Student: Which surface of the target, endoribonuclease YbeY from Prochlorococcus marinus, does this 68-residue minibinder cover?

The target sequence is: MVNSSTSSDQLDVDLSFTPFPVQDLDVFVNSDTLELMKNPSKWIEEIGSWIRFIQVNSALKCPEIVLNSSQFSLGLELTNDKKILDLNHAWLGQSKATDVLSFPIIDETFFGVSNECIELGDIVISVPTAIRQAKDNNADLFRELRWLATHGLLHLLGWDHSDEESLHKMLLIQEQLLEIRGIL

The starting binder is: SVVEPMEEPLRSFPTSAAGLYRAKRLIRAYAREESGGDPERSREIARLLLQRYAQFRVEARRRERRRR

Backbone model:
């Protein structure tokens, strides 16, 4: 890579974070995962690295306004089954809890403002559902929460999985994003 | 412009998923009415409002960060 005078090696992520009320947990959760549930710092670091990976990987679809920005704005809400069910009903007309919902600003008719910071929208994750899914899949909760966040992020960036091919591609990318941080 | 009447209402929504959902519903409803039912005009109005709303969310999150 040719070094430039721009600050392209670090992204600025403005995250509005709604922590999960850990007093509502009825199972043991280790300290690293409790920290993930309470504090935005790890999320900001990882989301920044995930967006950067997507930006520099030319094989991945990425909206032009995202490719050209170093500043992003989004929300992440960790919540319960009831709240995510209410949102899922209002948004998709489905009366069921789900693991993750995404509320994107960006769509095919959207092009960014000239002010360089890109608002992506919001990701909402049900922690109780993530706990059940981690247990069912023999995966730790720390990884499951991050996996759900990668899924939500890709949706905020305009990915969909309306067919098997697009779903398979999306799942592969999510695994790549999780591996950026180290050996699984 | 068609955007100005919506600035104060859009600025009032919280920076949350529920706020975003409700803001987009308001934007779509307003755009449909202001376009007189013309789908292309409605999409253009909605795009302008979404751009403005996105700016409000960026500004609000930056204010939250500076207060903390």
């Amino acid at each position: 890579m040719v070094n430039s005078s721009t600050s392209s090696d670090q992204l600025d992520v403005d995250l509005s974070f709604t922590p999960f009320p850990v007093q509502d947990l009825d199972v043991f959760v280790n300290s690293d995962t409790l920290e993930l549930m309470k504090n935005p710092s790890k999320w900001i670091e990882e989301i920044g690295s995930w967006i950067r990976f997507i930006q520099v990987n030319s094989a991945l679809k990425c909206p032009e306004i995202v490719l050209n920005s170093s500043q992003f704005s989004l929300g992440l809400e960790l919540t319960n089954d009831k709240k995510i069910l209410d949102l899922n009903h209002a948004w998709l007309g489905q009366s069921k809890a789900t693991d993750v919902l995404s509320f994107p600003i960006i769509d095919e008719t959207f092009f960014g403002v000239s002010n360089e910071c890109i608002e992506l929208g919001d990701i909402v994750i049900s922690v109780p559902t993530a706990i059940r899914q981690a247990k069912d899949n023999n995966a730790d909760l720390f990884r499951e929460l991050r996996w759900l966040a990668t899924h939500g992020l890709l949706h905020l960036l305009g990915w969909d999985h309306s067919d098997e091919e697009s779903l398979h591609k999306m799942l592969l990318i999510q695994e790549q994003l999780l591996e950026i941080r180290g050996i699984l | 412009s068609v955007v100005e009447p919506m600035e104060e209402p859009l600025r009032s929504f919280p920076t949350s998923a529920a706020g975003l959902y409700r803001a987009k519903r308001l934007i779509r409803a307003y755009a449909r009415e202001e376009s007189g039912g013309d789908p292309e005009r409605s999409r253009e109005i909605a795009r302008l409002l979404l751009q403005r709303y996105a700016q409000f969310r960026v500004e609000a999150r930056r204010r939250e960060r500076r207060r903390r």

Tutor: Its second and third helices lie across several target strands, a neighbouring helix and some loops, a surface with both acidic and hydrophobic patches. All structures and binding effects we discuss are computed, not measured.

Student: Call the best design so far the reference. The first trial is Ala54→Lys in binder helix 3, where alanine rests against target Glu119. How does it alter the interaction?

Tutor: The predicted interaction is greatly diminished, with no reliable pose. Lysine could complement the glutamate's charge, but probably lacks room.

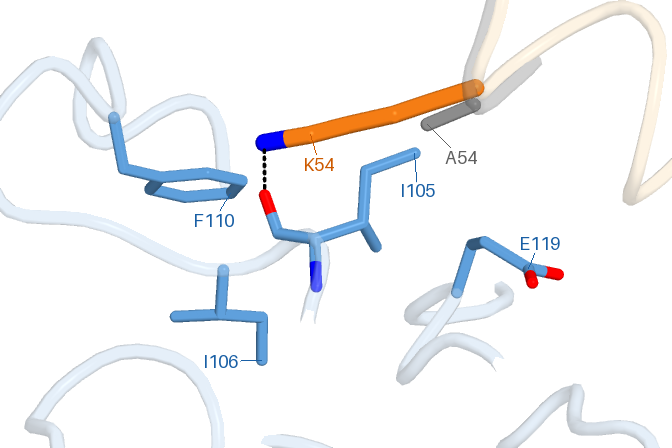
Ala54→Lys near target Ile105 and Glu119, with the old side chain gray, the new one orange and target residues blue. Each close-up shows one of several predicted models, with close polar atoms joined by dashes; a bond that most other predictions lack is treated as absent in the text.

Student: Next come Gln55→Tyr, Arg61→Leu and Glu64→Leu. Gln55 touches target Val113, and Glu64 has no steady partner. Arg61 hydrogen-bonds to target Ser16, Ser73 and the Leu74 backbone, and forms salt bridges with Glu119 and Asp122. Does this variant bind less well than the reference?

Tutor: Yes, far less well in the prediction, and its placement is uncertain. Leucine cannot replace arginine's polar bonds, a likely cause, though the substitutions aren't separated.

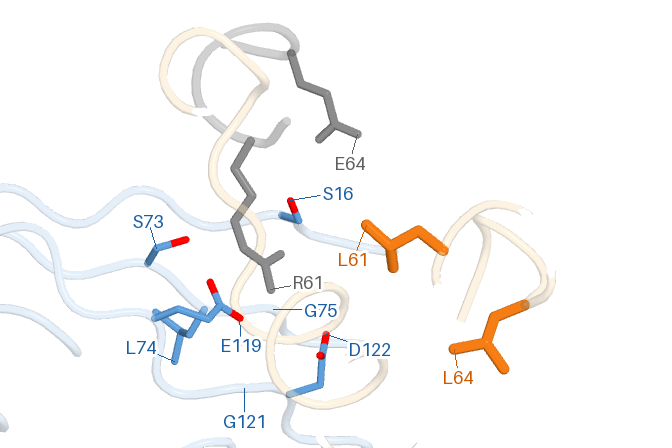
Arg61→Leu and Glu64→Leu, overlaid on the reference pose, near target Ser16, Glu119 and Asp122.

Student: How would you characterise Leu20→Ile, Tyr21→Asp and Leu50→Phe? Leu20 lies against target Phe103 and Ile105. Tyr21 contacts target Ala90 and Trp91, hydrogen-bonding to the Ala90 backbone, while Leu50 grazes target Ile105 and Phe110.

Tutor: Unfavourable: predicted binding suffers. Ile20 adds target Gly121 and Asp122, but Asp21 keeps only Trp91, and Phe50 just brushes Phe110. Placing a charge against a hydrophobic patch may be part of the cost.

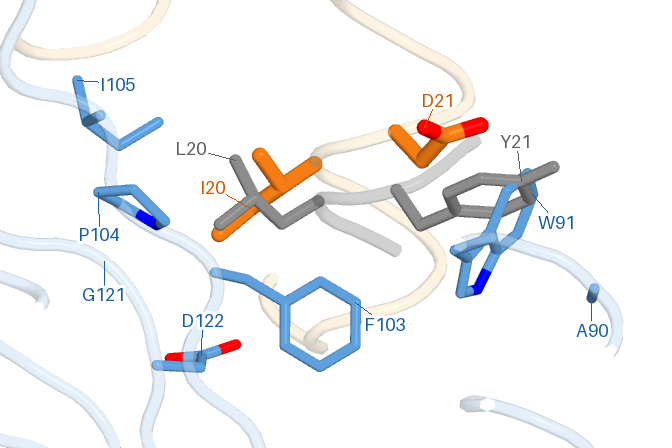
Leu20→Ile and Tyr21→Asp beside target Ala90, Trp91, Phe103 and Ile105.

Student: How would binding shift with Tyr21→Ala, Arg57→Ile and Arg61→Ile? Tyr21 sits on target Ala90 and Trp91, and both arginines pair with target Glu119 and Asp122.

Tutor: It is expected to weaken sharply, and no dependable pose emerges. Isoleucines cannot balance those acids, and shrinking position 21 may add to the loss.

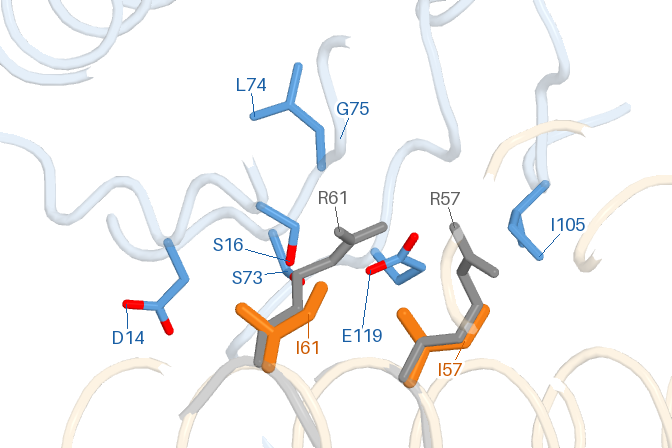
Arg57→Ile and Arg61→Ile, overlaid on the reference pose, near target Ser73 and Glu119.

Student: What do Arg57→Ile and Arg61→Leu do to the interaction? They replace the same salt-bridging arginines but leave binder Tyr21 alone.

Tutor: The modelled interaction is again greatly diminished, without a settled pose. Replacing this pair is enough, probably because it leaves target acids facing nonpolar side chains.

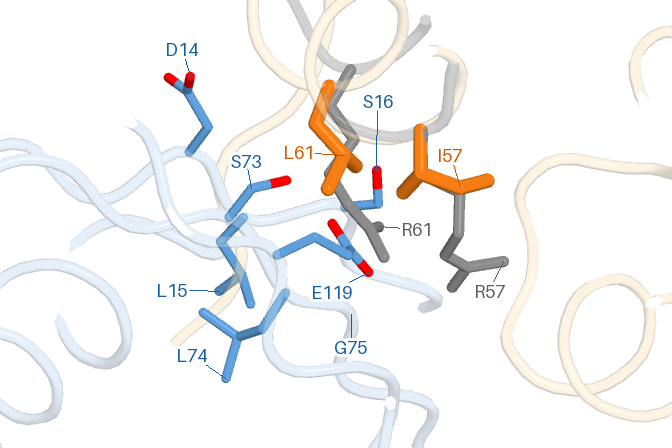
Arg57→Ile and Arg61→Leu, overlaid on the reference pose, near target Asp14, Ser16 and Glu119.

Student: In helix 2, Ala18 brushes target Leu87 and Arg25 has no lasting contact. Does a variant with Ala18→Glu and Arg25→Lys bind less well?

Tutor: No, it is predicted to bind better, and both substitutions enter the reference. Glu18 still only brushes Leu87, and Lys25 finds no steady partner, so these contacts don't explain the gain.

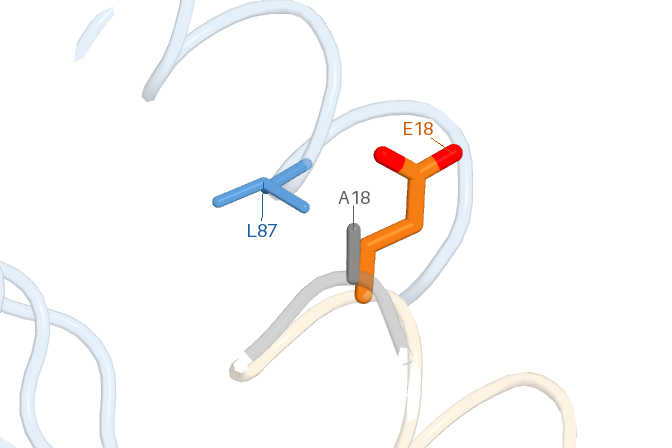
Ala18→Glu beside target Leu87.

Student: Characterise Arg43→Lys with Arg61→Lys. Arg43 has no regular target contact, while Arg61 holds its network of hydrogen bonds and salt bridges.

Tutor: Unfavourable: computed binding suffers. Lys61 touches target Ser16 and pairs with Glu119, but loses the hydrogen bonds and the Asp122 bridge. Charge alone seems insufficient, since arginine's broad guanidinium group can reach more partners, although position 43 changes too.

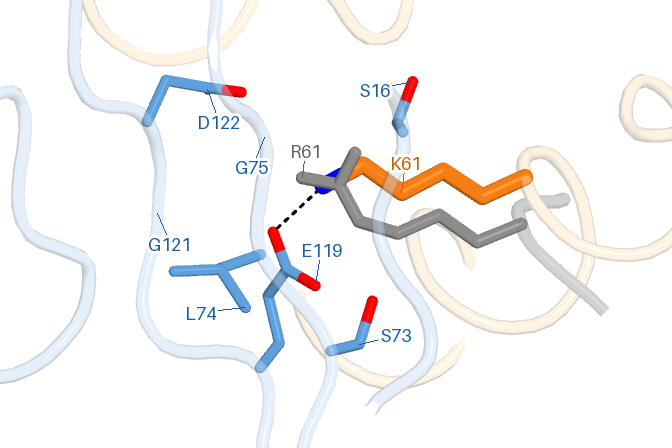
Arg61→Lys among target Ser16, Ser73, Glu119 and Asp122.

Student: How would binding shift with Arg57→Asn alone, replacing the other arginine that bridges target Glu119 and Asp122?

Tutor: It would likely weaken greatly, and the prediction finds no convincing pose. Arg57 therefore matters individually, presumably because a short, neutral amide cannot supply its reach or charge.

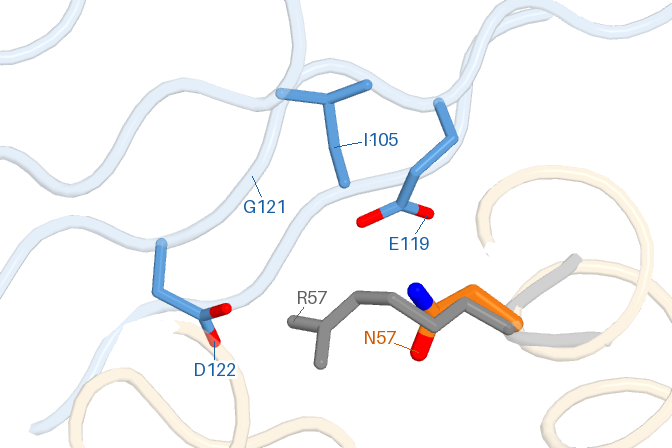
Arg57→Asn, overlaid on the reference pose, near target Glu119 and Asp122.

Student: How does Tyr21→Ile alter the interaction? The tyrosine leans on target Ala90 and Trp91 and makes that backbone hydrogen bond.

Tutor: The predicted interaction is enhanced, so Ile21 joins the reference. It loses the hydrogen bond but keeps both neighbours and adds target Phe103. Binder Ala17 also gains target Leu87, and binder Lys24 gains Trp91. A compact hydrophobic side chain apparently fits this patch more closely.

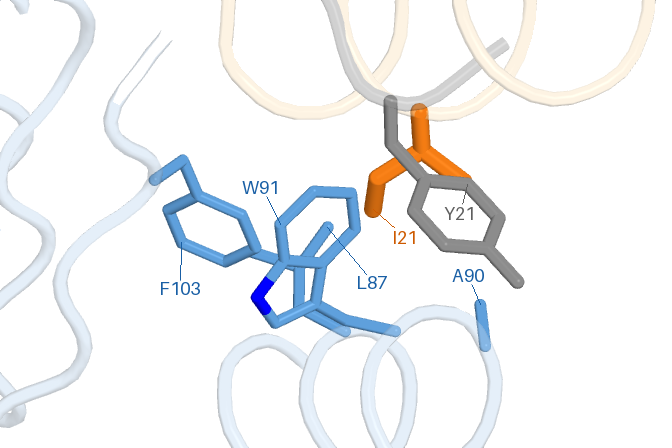
Tyr21→Ile among target Leu87, Ala90, Trp91 and Phe103.

Student: Take Arg47→Leu, Arg57→Asn and Arg61→Ser. Arg47 hydrogen-bonds to target Thr109, and the others engage target Glu119 and Asp122. Does this bind less well than the reference?

Tutor: Yes, far less well by prediction, with no trustworthy placement. Losing the salt bridges probably suffices, so we learn little about Arg47.

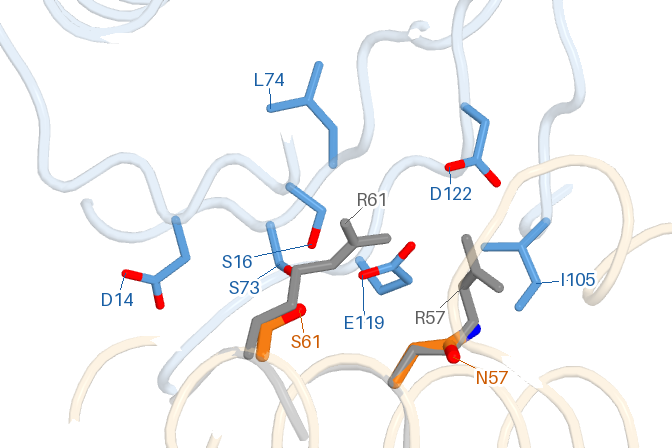
Arg57→Asn and Arg61→Ser, overlaid on the reference pose, near target Ser16, Glu119 and Asp122.

Student: What is the effect of Gln51→Arg, where the helix 3 glutamine lies against target Phe110?

Tutor: Neutral: predicted binding is about the same, and the reference keeps glutamine. Arginine retains Phe110 and adds a hydrogen bond to the target's Phe111 backbone, which may merely replace a bond to water.

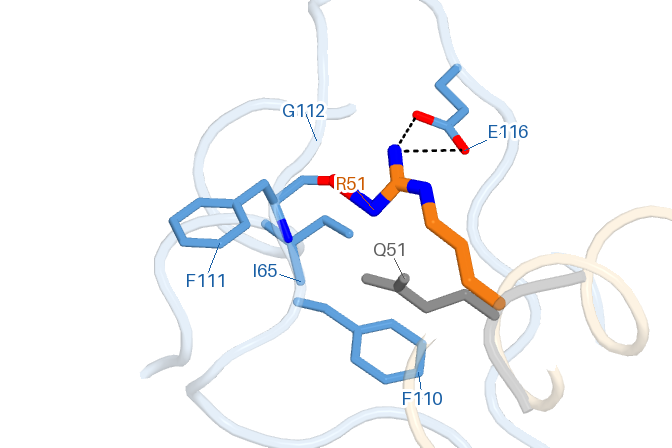
Gln51→Arg beside target Phe110 and Phe111.

Student: How would binding shift with Ala54→Thr and Arg62→Phe? Ala54 now nestles against target Ile105 and Glu119, while Arg62 grazes target Asp14.

Tutor: It is expected to weaken severely, leaving the pose unresolved. Branched threonine may crowd position 54, as lysine seems to, but removing a positive charge near Asp14 could also contribute.

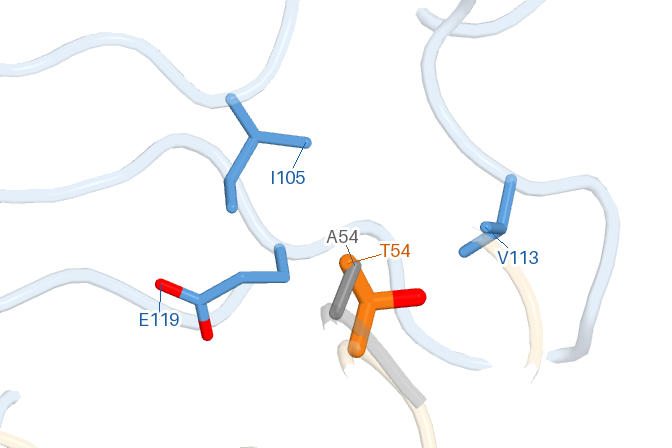
Ala54→Thr near target Ile105, Val113 and Glu119.

Student: How does Arg28→Glu alter the interaction? That helix 2 arginine only skims target Trp91.

Tutor: The computed interaction is enhanced, and Glu28 is carried forward. It has no steady target contact itself, but binder Leu50 now packs against target Ile105, and binder Glu64 hydrogen-bonds to target Ser16. The benefit looks indirect, perhaps a small adjustment in how the helices sit.

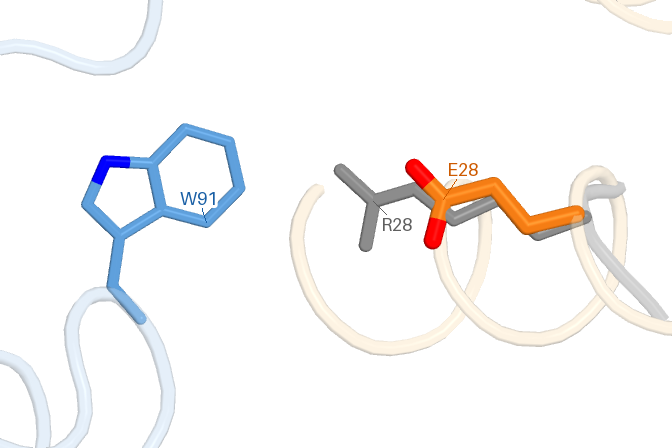
Arg28→Glu near target Trp91.

Student: Lys24, one turn away, rests on target Trp91. Does the Lys24→Met variant bind less well?

Tutor: No, about as well in the model, so lysine stays. Methionine also rests on Trp91, suggesting that either long side chain can cover the ring, charged or not.

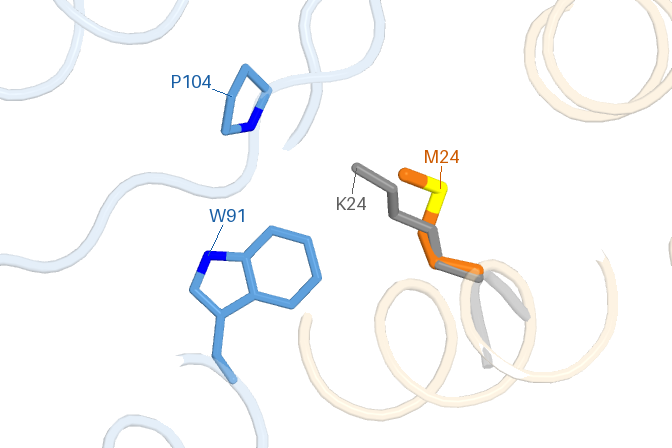
Lys24→Met beside target Trp91 and Pro104.

Student: Characterise Glu18→Val with Leu20→Ala. Glu18 lightly touches target Leu87, and Leu20 sits among target Trp91, Phe103 and Ile105.

Tutor: Very unfavourable: predicted binding suffers greatly. Val18 still grazes Leu87, but Ala20 loses those hydrophobic partners and only skims target Asp122. Binder Arg57 gains target Ile105, while binder Ile21, Ala54 and Glu64 lose their links to Ala90, Ile105 and Ser16, respectively. A gap left by leucine is plausible, though losing Glu18 may matter too.

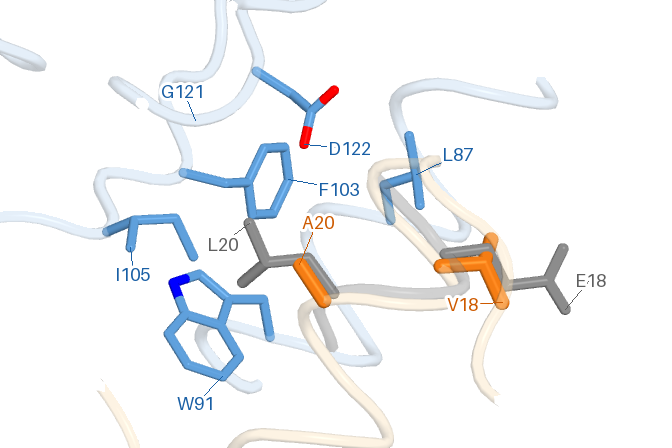
Glu18→Val and Leu20→Ala near target Leu87, Trp91, Phe103 and Ile105.

Student: How would binding shift with Phe13→Leu, Tyr53→Phe and Arg66→Glu? Tyr53 contacts target Ile105. Neither Phe13, in a binder loop, nor Arg66, in helix 3, steadily touches the target.

Tutor: It is predicted to strengthen, and all three enter the reference. Phe53 keeps Ile105, and the others remain without partners. Dropping the hydroxyl may suit that nonpolar neighbour, but the contacts don't reveal which substitution helps.

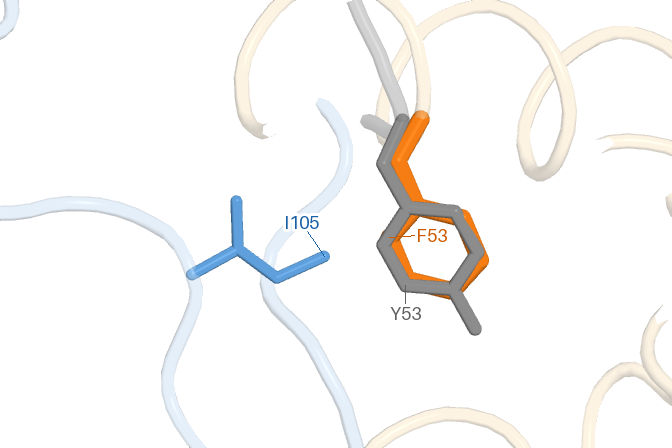
Tyr53→Phe beside target Ile105.

Student: How does Val58→Phe alter the interaction? This helix 3 valine fits against target Cys117 and Glu119.

Tutor: The modelled interaction is greatly diminished. Phe58 keeps both and reaches target Ser73, but the binder shifts. Its Ala17, Leu20 and Ile21 lose target Phe103, Ile105 and Ala90, respectively, although helix 2 makes new contacts with target Glu77, Leu87 and Trp91. The bulky ring probably levers the binder out of position.

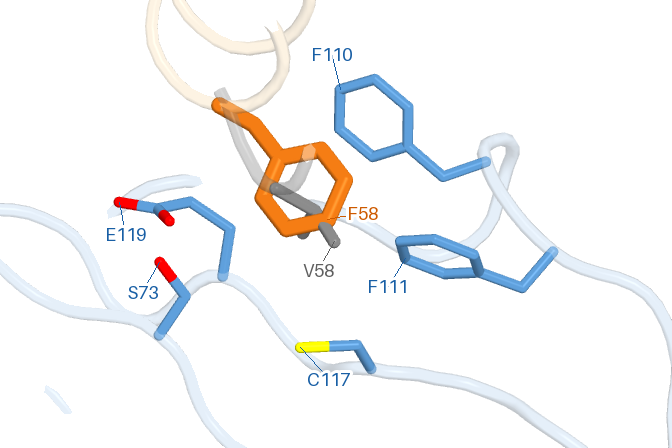
Val58→Phe near target Ser73, Cys117 and Glu119.

Student: Which design is best overall?

Tutor: The one carrying Phe13→Leu, Ala18→Glu, Tyr21→Ile, Arg25→Lys, Arg28→Glu, Tyr53→Phe and Arg66→Glu. It is predicted to bind far better than the start, with a confidently modelled interface.

Its sequence is: SVVEPMEEPLRSLPTSAEGLIRAKKLIEAYAREESGGDPERSREIARLLLQRFAQFRVEARRRERERR

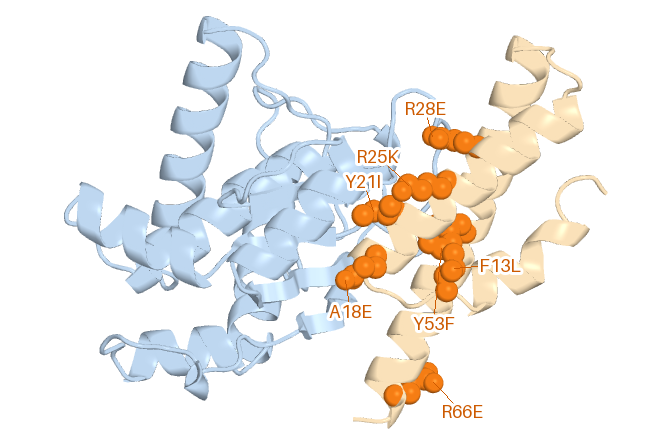
The final complex, with the target pale blue, the binder pale orange and side chains that differ from the start as orange spheres.

Student: So what does this target want from a binder?

Tutor: The predictions favour arginines at binder positions 57 and 61, both pairing with target Glu119 and Asp122, with Arg61 also hydrogen-bonding to the strands. Nearby, binder Arg62 and Arg65 meet target Asp14, and Arg65 also meets Asp12. Binder Glu18 ends up paired with target Lys83 but close to like-charged Glu77, and its own contribution is unresolved.

They also favour hydrophobic cover for target Trp91, Phe103 and Ile105, supplied by binder Leu20 and Ile21, with Leu50 and Phe53 alongside. Positions 24 and 51 tolerate the long side chains tried there. Above all, the predictions favour keeping Ala54 small and Val58 compact, and avoiding designs that strip away the hydrophobic packing or replace either central arginine.